User: The target is antibiotic biosynthesis monooxygenase from Actinomycetota.

Target sequence: MDPLYLVAVIKPKAEGAATVREFLDSMIAATRDEDGCEMYDLVVGDDDPSTWLMIEKWSSREHWDAHMVTPHVAKGNEALAGLLREPTELRFYSAK

Starting binder: SALEELEEALRGMNEEELRRALAEVVRERERAGPLSEEERAFWSEVLKIFRRAFKEADRREANQ

Model: Every structure and binding effect here is computed, not measured.

User: Up, down or flat: binding after the binder edits p.Leu47Met, p.Lys48Arg and p.Arg51Ser?

Model: Sharply down, as predicted against the starting baseline. Met47 still rests on target Asp65, Ser51 on target Val69, and position 48 stays clear. Binder Glu30 gains a hydrogen bond to target His63, while binder Arg29 leaves target Glu62. Serine may cover Val69 poorly, but the contacts don't explain so large a fall.

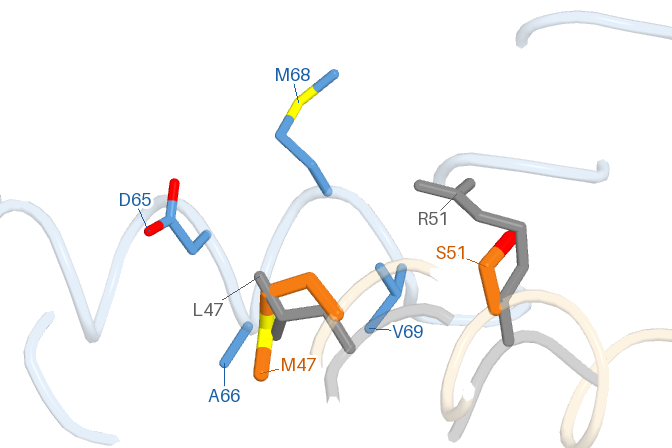
p.Leu47Met and p.Arg51Ser near target Asp65 and Val69, with old side chains gray, new ones orange and target residues blue. In every panel, a dashed line is a polar contact in that particular model; the description keeps to bonds found in a majority of the models.

User: Rate p.Glu15Asp, p.Glu30Asp and p.Leu47Trp together as positive, negative or null for affinity.

Model: Strongly negative, by prediction. In the baseline, these positions touch target Pro71, Met1 and Asp65, respectively. The mutant has no reliable docking, so I can't separate the shortened acids from the bulky tryptophan.

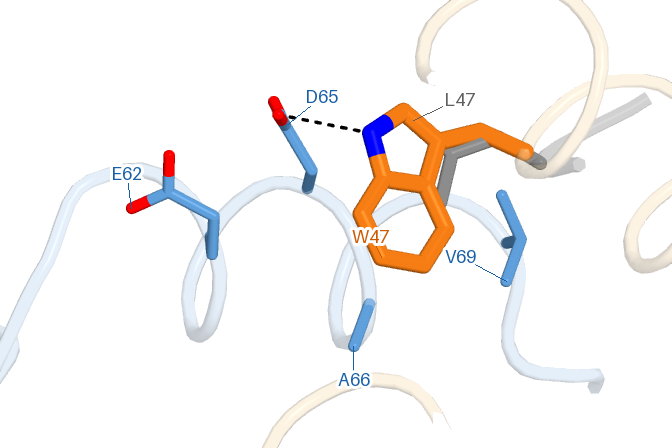
p.Leu47Trp beside target Glu62, Asp65 and Val69.

User: Before I order p.Glu24Ala, p.Trp43Phe and p.Leu47Ala, do they hurt binding?

Model: Yes, predicted binding suffers badly, and no dependable complex emerges. Binder Glu24 has no lasting contact, but Trp43 and Leu47 both lie against target Asp65. Trp43 also hydrogen-bonds to it and touches target Glu62. Phenylalanine lacks that ring NH and alanine covers little, which may strip this patch.

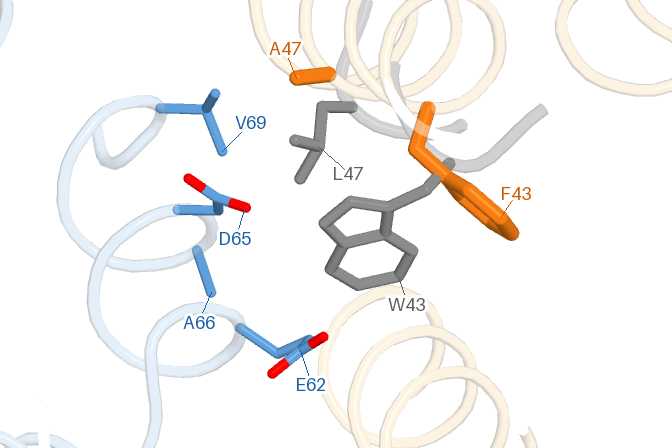
p.Trp43Phe and p.Leu47Ala near target Glu62 and Asp65.

User: Categorise p.Arg51Lys, p.Asp58Glu and p.Arg59Glu: affinity-enhancing, reducing or neutral?

Model: Affinity-enhancing in the model, so this mutant becomes the baseline. Lys51 keeps the contact with target Val69, and binder Phe54 now also reaches target Thr70. Glu58 only grazes target Lys75, where aspartate forms a salt bridge, and position 59 stays out of contact. The binder may sit more snugly, though no single edit can take credit.

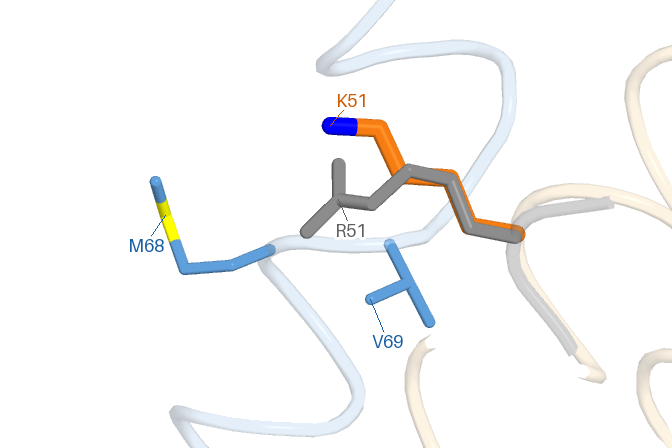
p.Arg51Lys beside target Met68 and Val69.

User: Do p.Glu15Met, p.Gly33Tyr and p.Lys51Ile give the target a stronger partner than the baseline?

Model: No, a much weaker one is predicted, with no trustworthy placement. In the baseline, Glu15 meets target Pro71, Lys51 meets target Val69, and Gly33 brushes target Met1. Losing a flexible loop glycine or putting a branched side chain against Val69 could each disturb the fit.

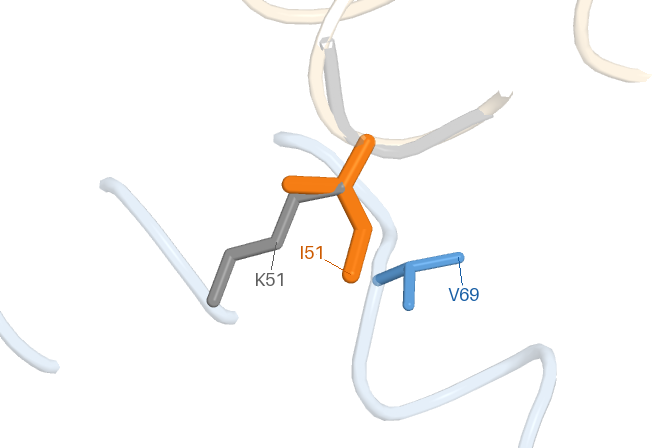
p.Lys51Ile laid onto the baseline pose, near target Val69.

User: True or false: p.Ala23Arg, p.Glu30Leu and p.Lys55Glu would cost the binder some binding.

Model: False; it gains predicted binding and becomes the baseline. Arg23 lies against target Asp35, which alanine hardly reaches, placing positive charge by an acid. Leu30 gives up the glutamate's hydrogen bond to target His63 and nestles against target Met1 and Glu62, plausibly suiting the methionine and removing repulsion between acids. Position 55 stays clear. These contributions can't be separated.

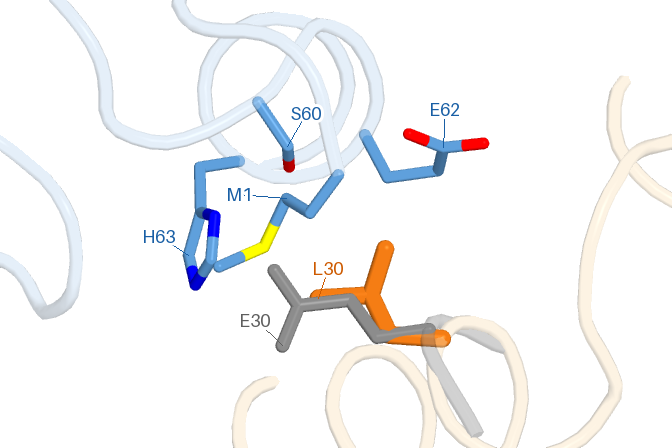
p.Glu30Leu among target Met1, Glu62 and His63.

User: Binding after p.Arg29Tyr, p.Leu35Ser and p.Glu58Arg: up, down or flat?

Model: Far down, the prediction says, and the docking is uncertain. Binder Arg29 and Leu35 only skim target Glu62, but in this baseline Glu58 forms a salt bridge with target Lys75. Arginine there would swap attraction for repulsion, a likely contributor.

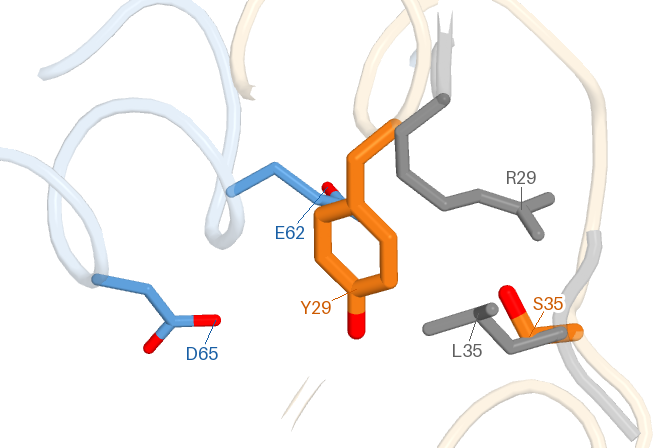
p.Arg29Tyr and p.Leu35Ser laid onto the baseline pose, near target Glu62 and Asp65.

User: Are p.Glu16Ala, p.Arg23Ser and p.Lys51Arg positive, negative or null for affinity?

Model: Very negative, as computed, with no settled pose. Binder Glu16 makes no steady contact. Serine lacks the reach and charge that Arg23 offers target Asp35, while Arg51 restores the starting residue opposite target Val69. Either could matter.

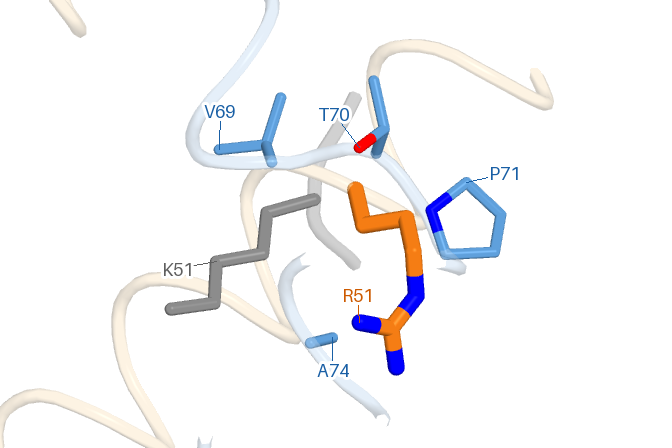
p.Lys51Arg near target Val69, Thr70 and Pro71.

User: Would ordering p.Arg23Lys, p.Phe50Gln and p.Phe54Leu mean hurting binding?

Model: Yes, severely in the prediction, which finds no convincing arrangement. Lysine preserves the charge facing target Asp35. However, binder Phe54 spans target Val69, Thr70 and Pro71, and binder Phe50 grazes Val69. Removing both rings may uncover this largely nonpolar patch or loosen the binder's own packing.

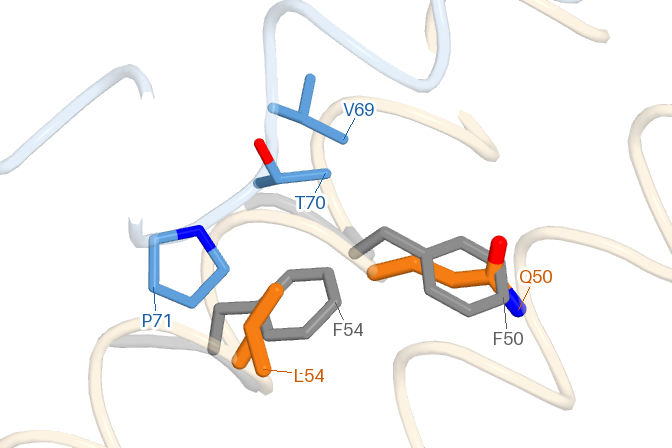
p.Phe54Leu and p.Phe50Gln laid onto the baseline pose, by target Val69, Thr70 and Pro71.

User: How would you categorise p.Leu30His, p.Leu35Val and p.Leu47Trp for affinity?

Model: Heavily affinity-reducing, as modelled. His30 keeps target Met1 but trades Glu62 for His63, and binder Val35 has no steady contact. Trp47 touches target Glu62 as well as Asp65, while binder Trp43 loses both Glu62 and its hydrogen bond to Asp65, suggesting the new ring crowds it. Binder Val26 also leaves Glu62, and a new salt bridge to that acid from binder Arg29 doesn't compensate.

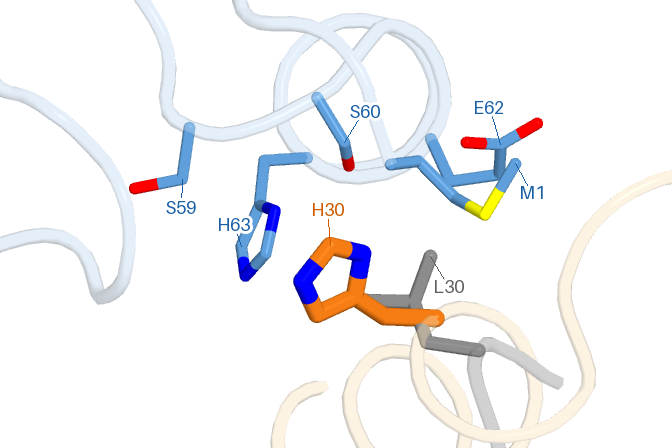
p.Leu30His among target Met1, Glu62 and His63.

User: Could you check whether p.Arg23Lys, p.Leu30Val and p.Phe54Leu make a stronger partner?

Model: No, a weaker one is expected. Lys23 retains target Asp35, and Val30 retains target Met1 and Glu62. Leu54 keeps target Val69 and Pro71 but misses Thr70, and binder Arg19 loses its hydrogen bond to target His72. The smaller side chain at 54 may support this end of the interface less well.

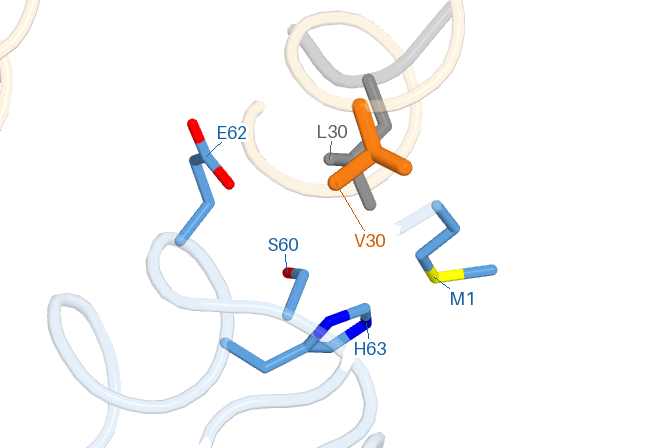
p.Leu30Val near target Met1 and Glu62.

User: True or false: p.Glu28Ala, p.Leu30Val and p.Ser44Tyr would lose some binding.

Model: False; predicted binding is about level, and the baseline stays. Val30 holds target Met1 but not Glu62, which gains a salt bridge from binder Arg40. Tyr44 just brushes target Arg61 and Asp65, and position 28 stays clear. Valine seems tolerable here, pointing to the other edits in the previous mutant, though the new contacts could mask a cost.

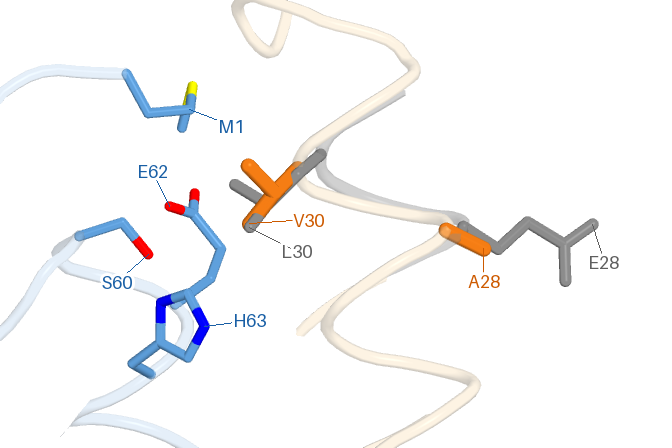
p.Leu30Val and p.Glu28Ala, with target Met1, Glu62 and His63.

User: Up, down or flat with p.Leu30Ile, p.Lys51Arg and p.Phe54Leu?

Model: Steeply down, by prediction. Ile30 keeps target Glu62 but loses Met1, and Leu54 again misses target Thr70. Arg51 stays on target Val69 and adds a hydrogen bond to the backbone of target Met68, while binder Glu58 gains packing against target Lys75. The lost contacts may outweigh those additions.

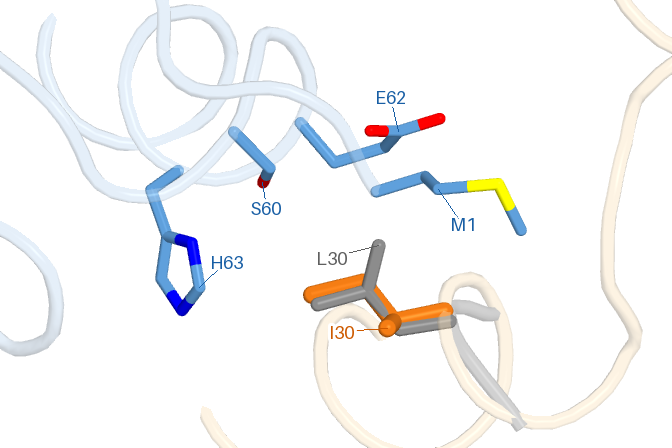
p.Leu30Ile near target Met1 and Glu62.

User: Rate the affinity effect of p.Arg23Ile, p.Phe54Met and p.Glu58Ser.

Model: Markedly negative in the calculation, with no credible docking. The mutant drops the charges facing target Asp35 and Lys75, along with the ring over target Val69, Thr70 and Pro71. Each is a plausible cause.

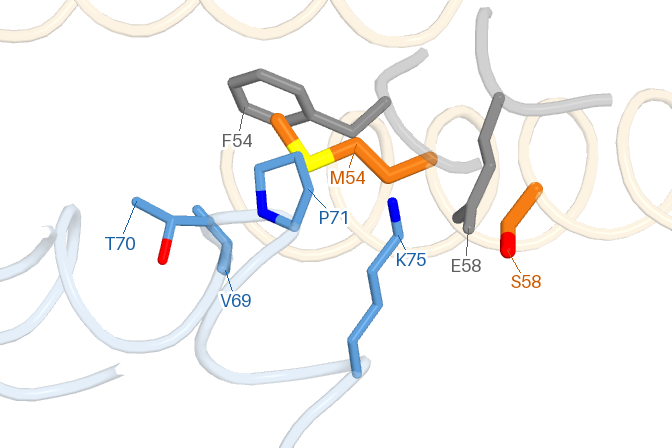
p.Phe54Met and p.Glu58Ser near target Val69, Pro71 and Lys75.

User: Before p.Arg19Gln, p.Val26Ile and p.Glu58His go on the order sheet, do they hurt binding?

Model: Yes, predicted binding suffers greatly. Gln19 loses the hydrogen bond to target His72 and merely skims Pro71. His58 touches target Lys75 without a salt bridge, and binder Arg27 loses its bridge to target Asp35. Ile26 adds target Ala66 to its contacts with Glu62 and His63, and binder Arg29 pairs with Glu62, but these apparently can't replace the lost polar links.

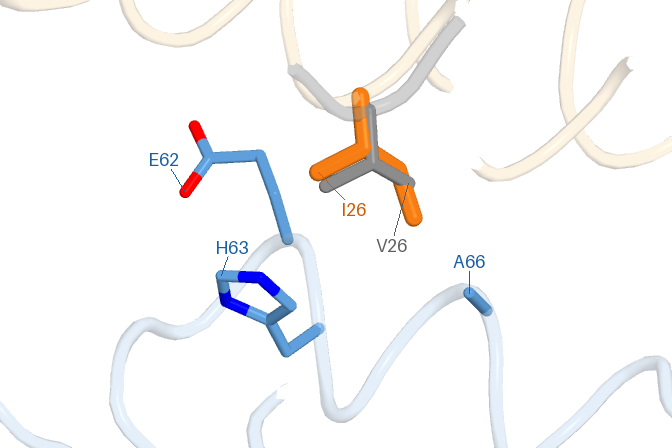
p.Val26Ile against target Glu62, His63 and Ala66.

User: Categorise p.Arg27Pro, p.Phe50Pro and p.Glu58Tyr: enhancing, reducing or neutral?

Model: Strongly affinity-reducing, as predicted, with the binder's position unresolved. The edits remove the charged partners in the salt bridges to target Asp35 and Lys75. They also put a proline into each of the binder's contacting helices, probably distorting them.

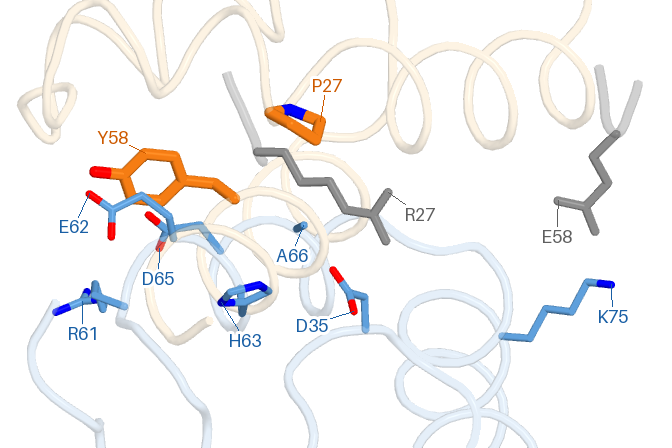
p.Glu58Tyr and p.Arg27Pro laid onto the baseline pose, with target Asp35 and Lys75.

User: Which design is best overall, and what does this target want?

Model: The best carries p.Ala23Arg, p.Glu30Leu, p.Arg51Lys, p.Lys55Glu, p.Asp58Glu and p.Arg59Glu. It is predicted to bind far better than the start, with a confidently modelled interface.

Final binder: SALEELEEALRGMNEEELRRALREVVRERLRAGPLSEEERAFWSEVLKIFKRAFEEAEEREANQ

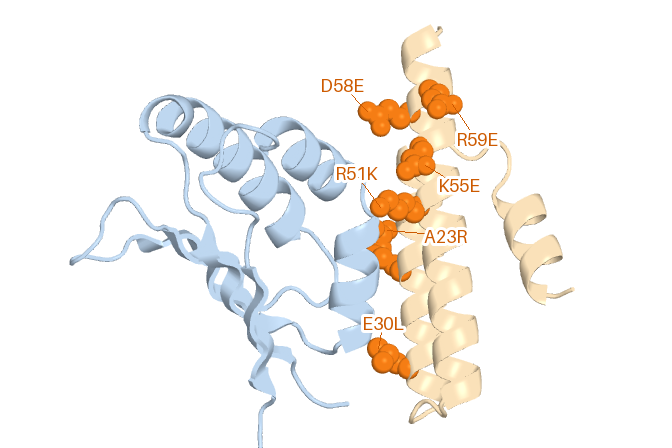
The whole final complex, with the target pale blue, the binder pale orange and side chains that differ from the start as orange spheres.

The predictions favor two binder helices combining nonpolar packing with matched charges, though every edit comes in a group, so individual preferences are inferred.

On one helix, they favor Arg23 and Arg27 facing target Asp35, Arg19 hydrogen-bonding to target His72, and leucine or perhaps valine at 30 against target Met1. Binder Glu15, Leu22 and Val26 pack against target Pro71, Ala66 and the Glu62–His63 pair, respectively.

On the other, they favor Trp43 hydrogen-bonding to target Asp65 with medium-sized Leu47 alongside, Lys51 on target Val69, the Phe54 ring across target Val69, Thr70 and Pro71, and an acid at 58 for target Lys75.

They argue against shrinking binder Trp43 or Phe54, enlarging Leu47, removing the charges opposite target Asp35 and Lys75, and putting proline in either helix.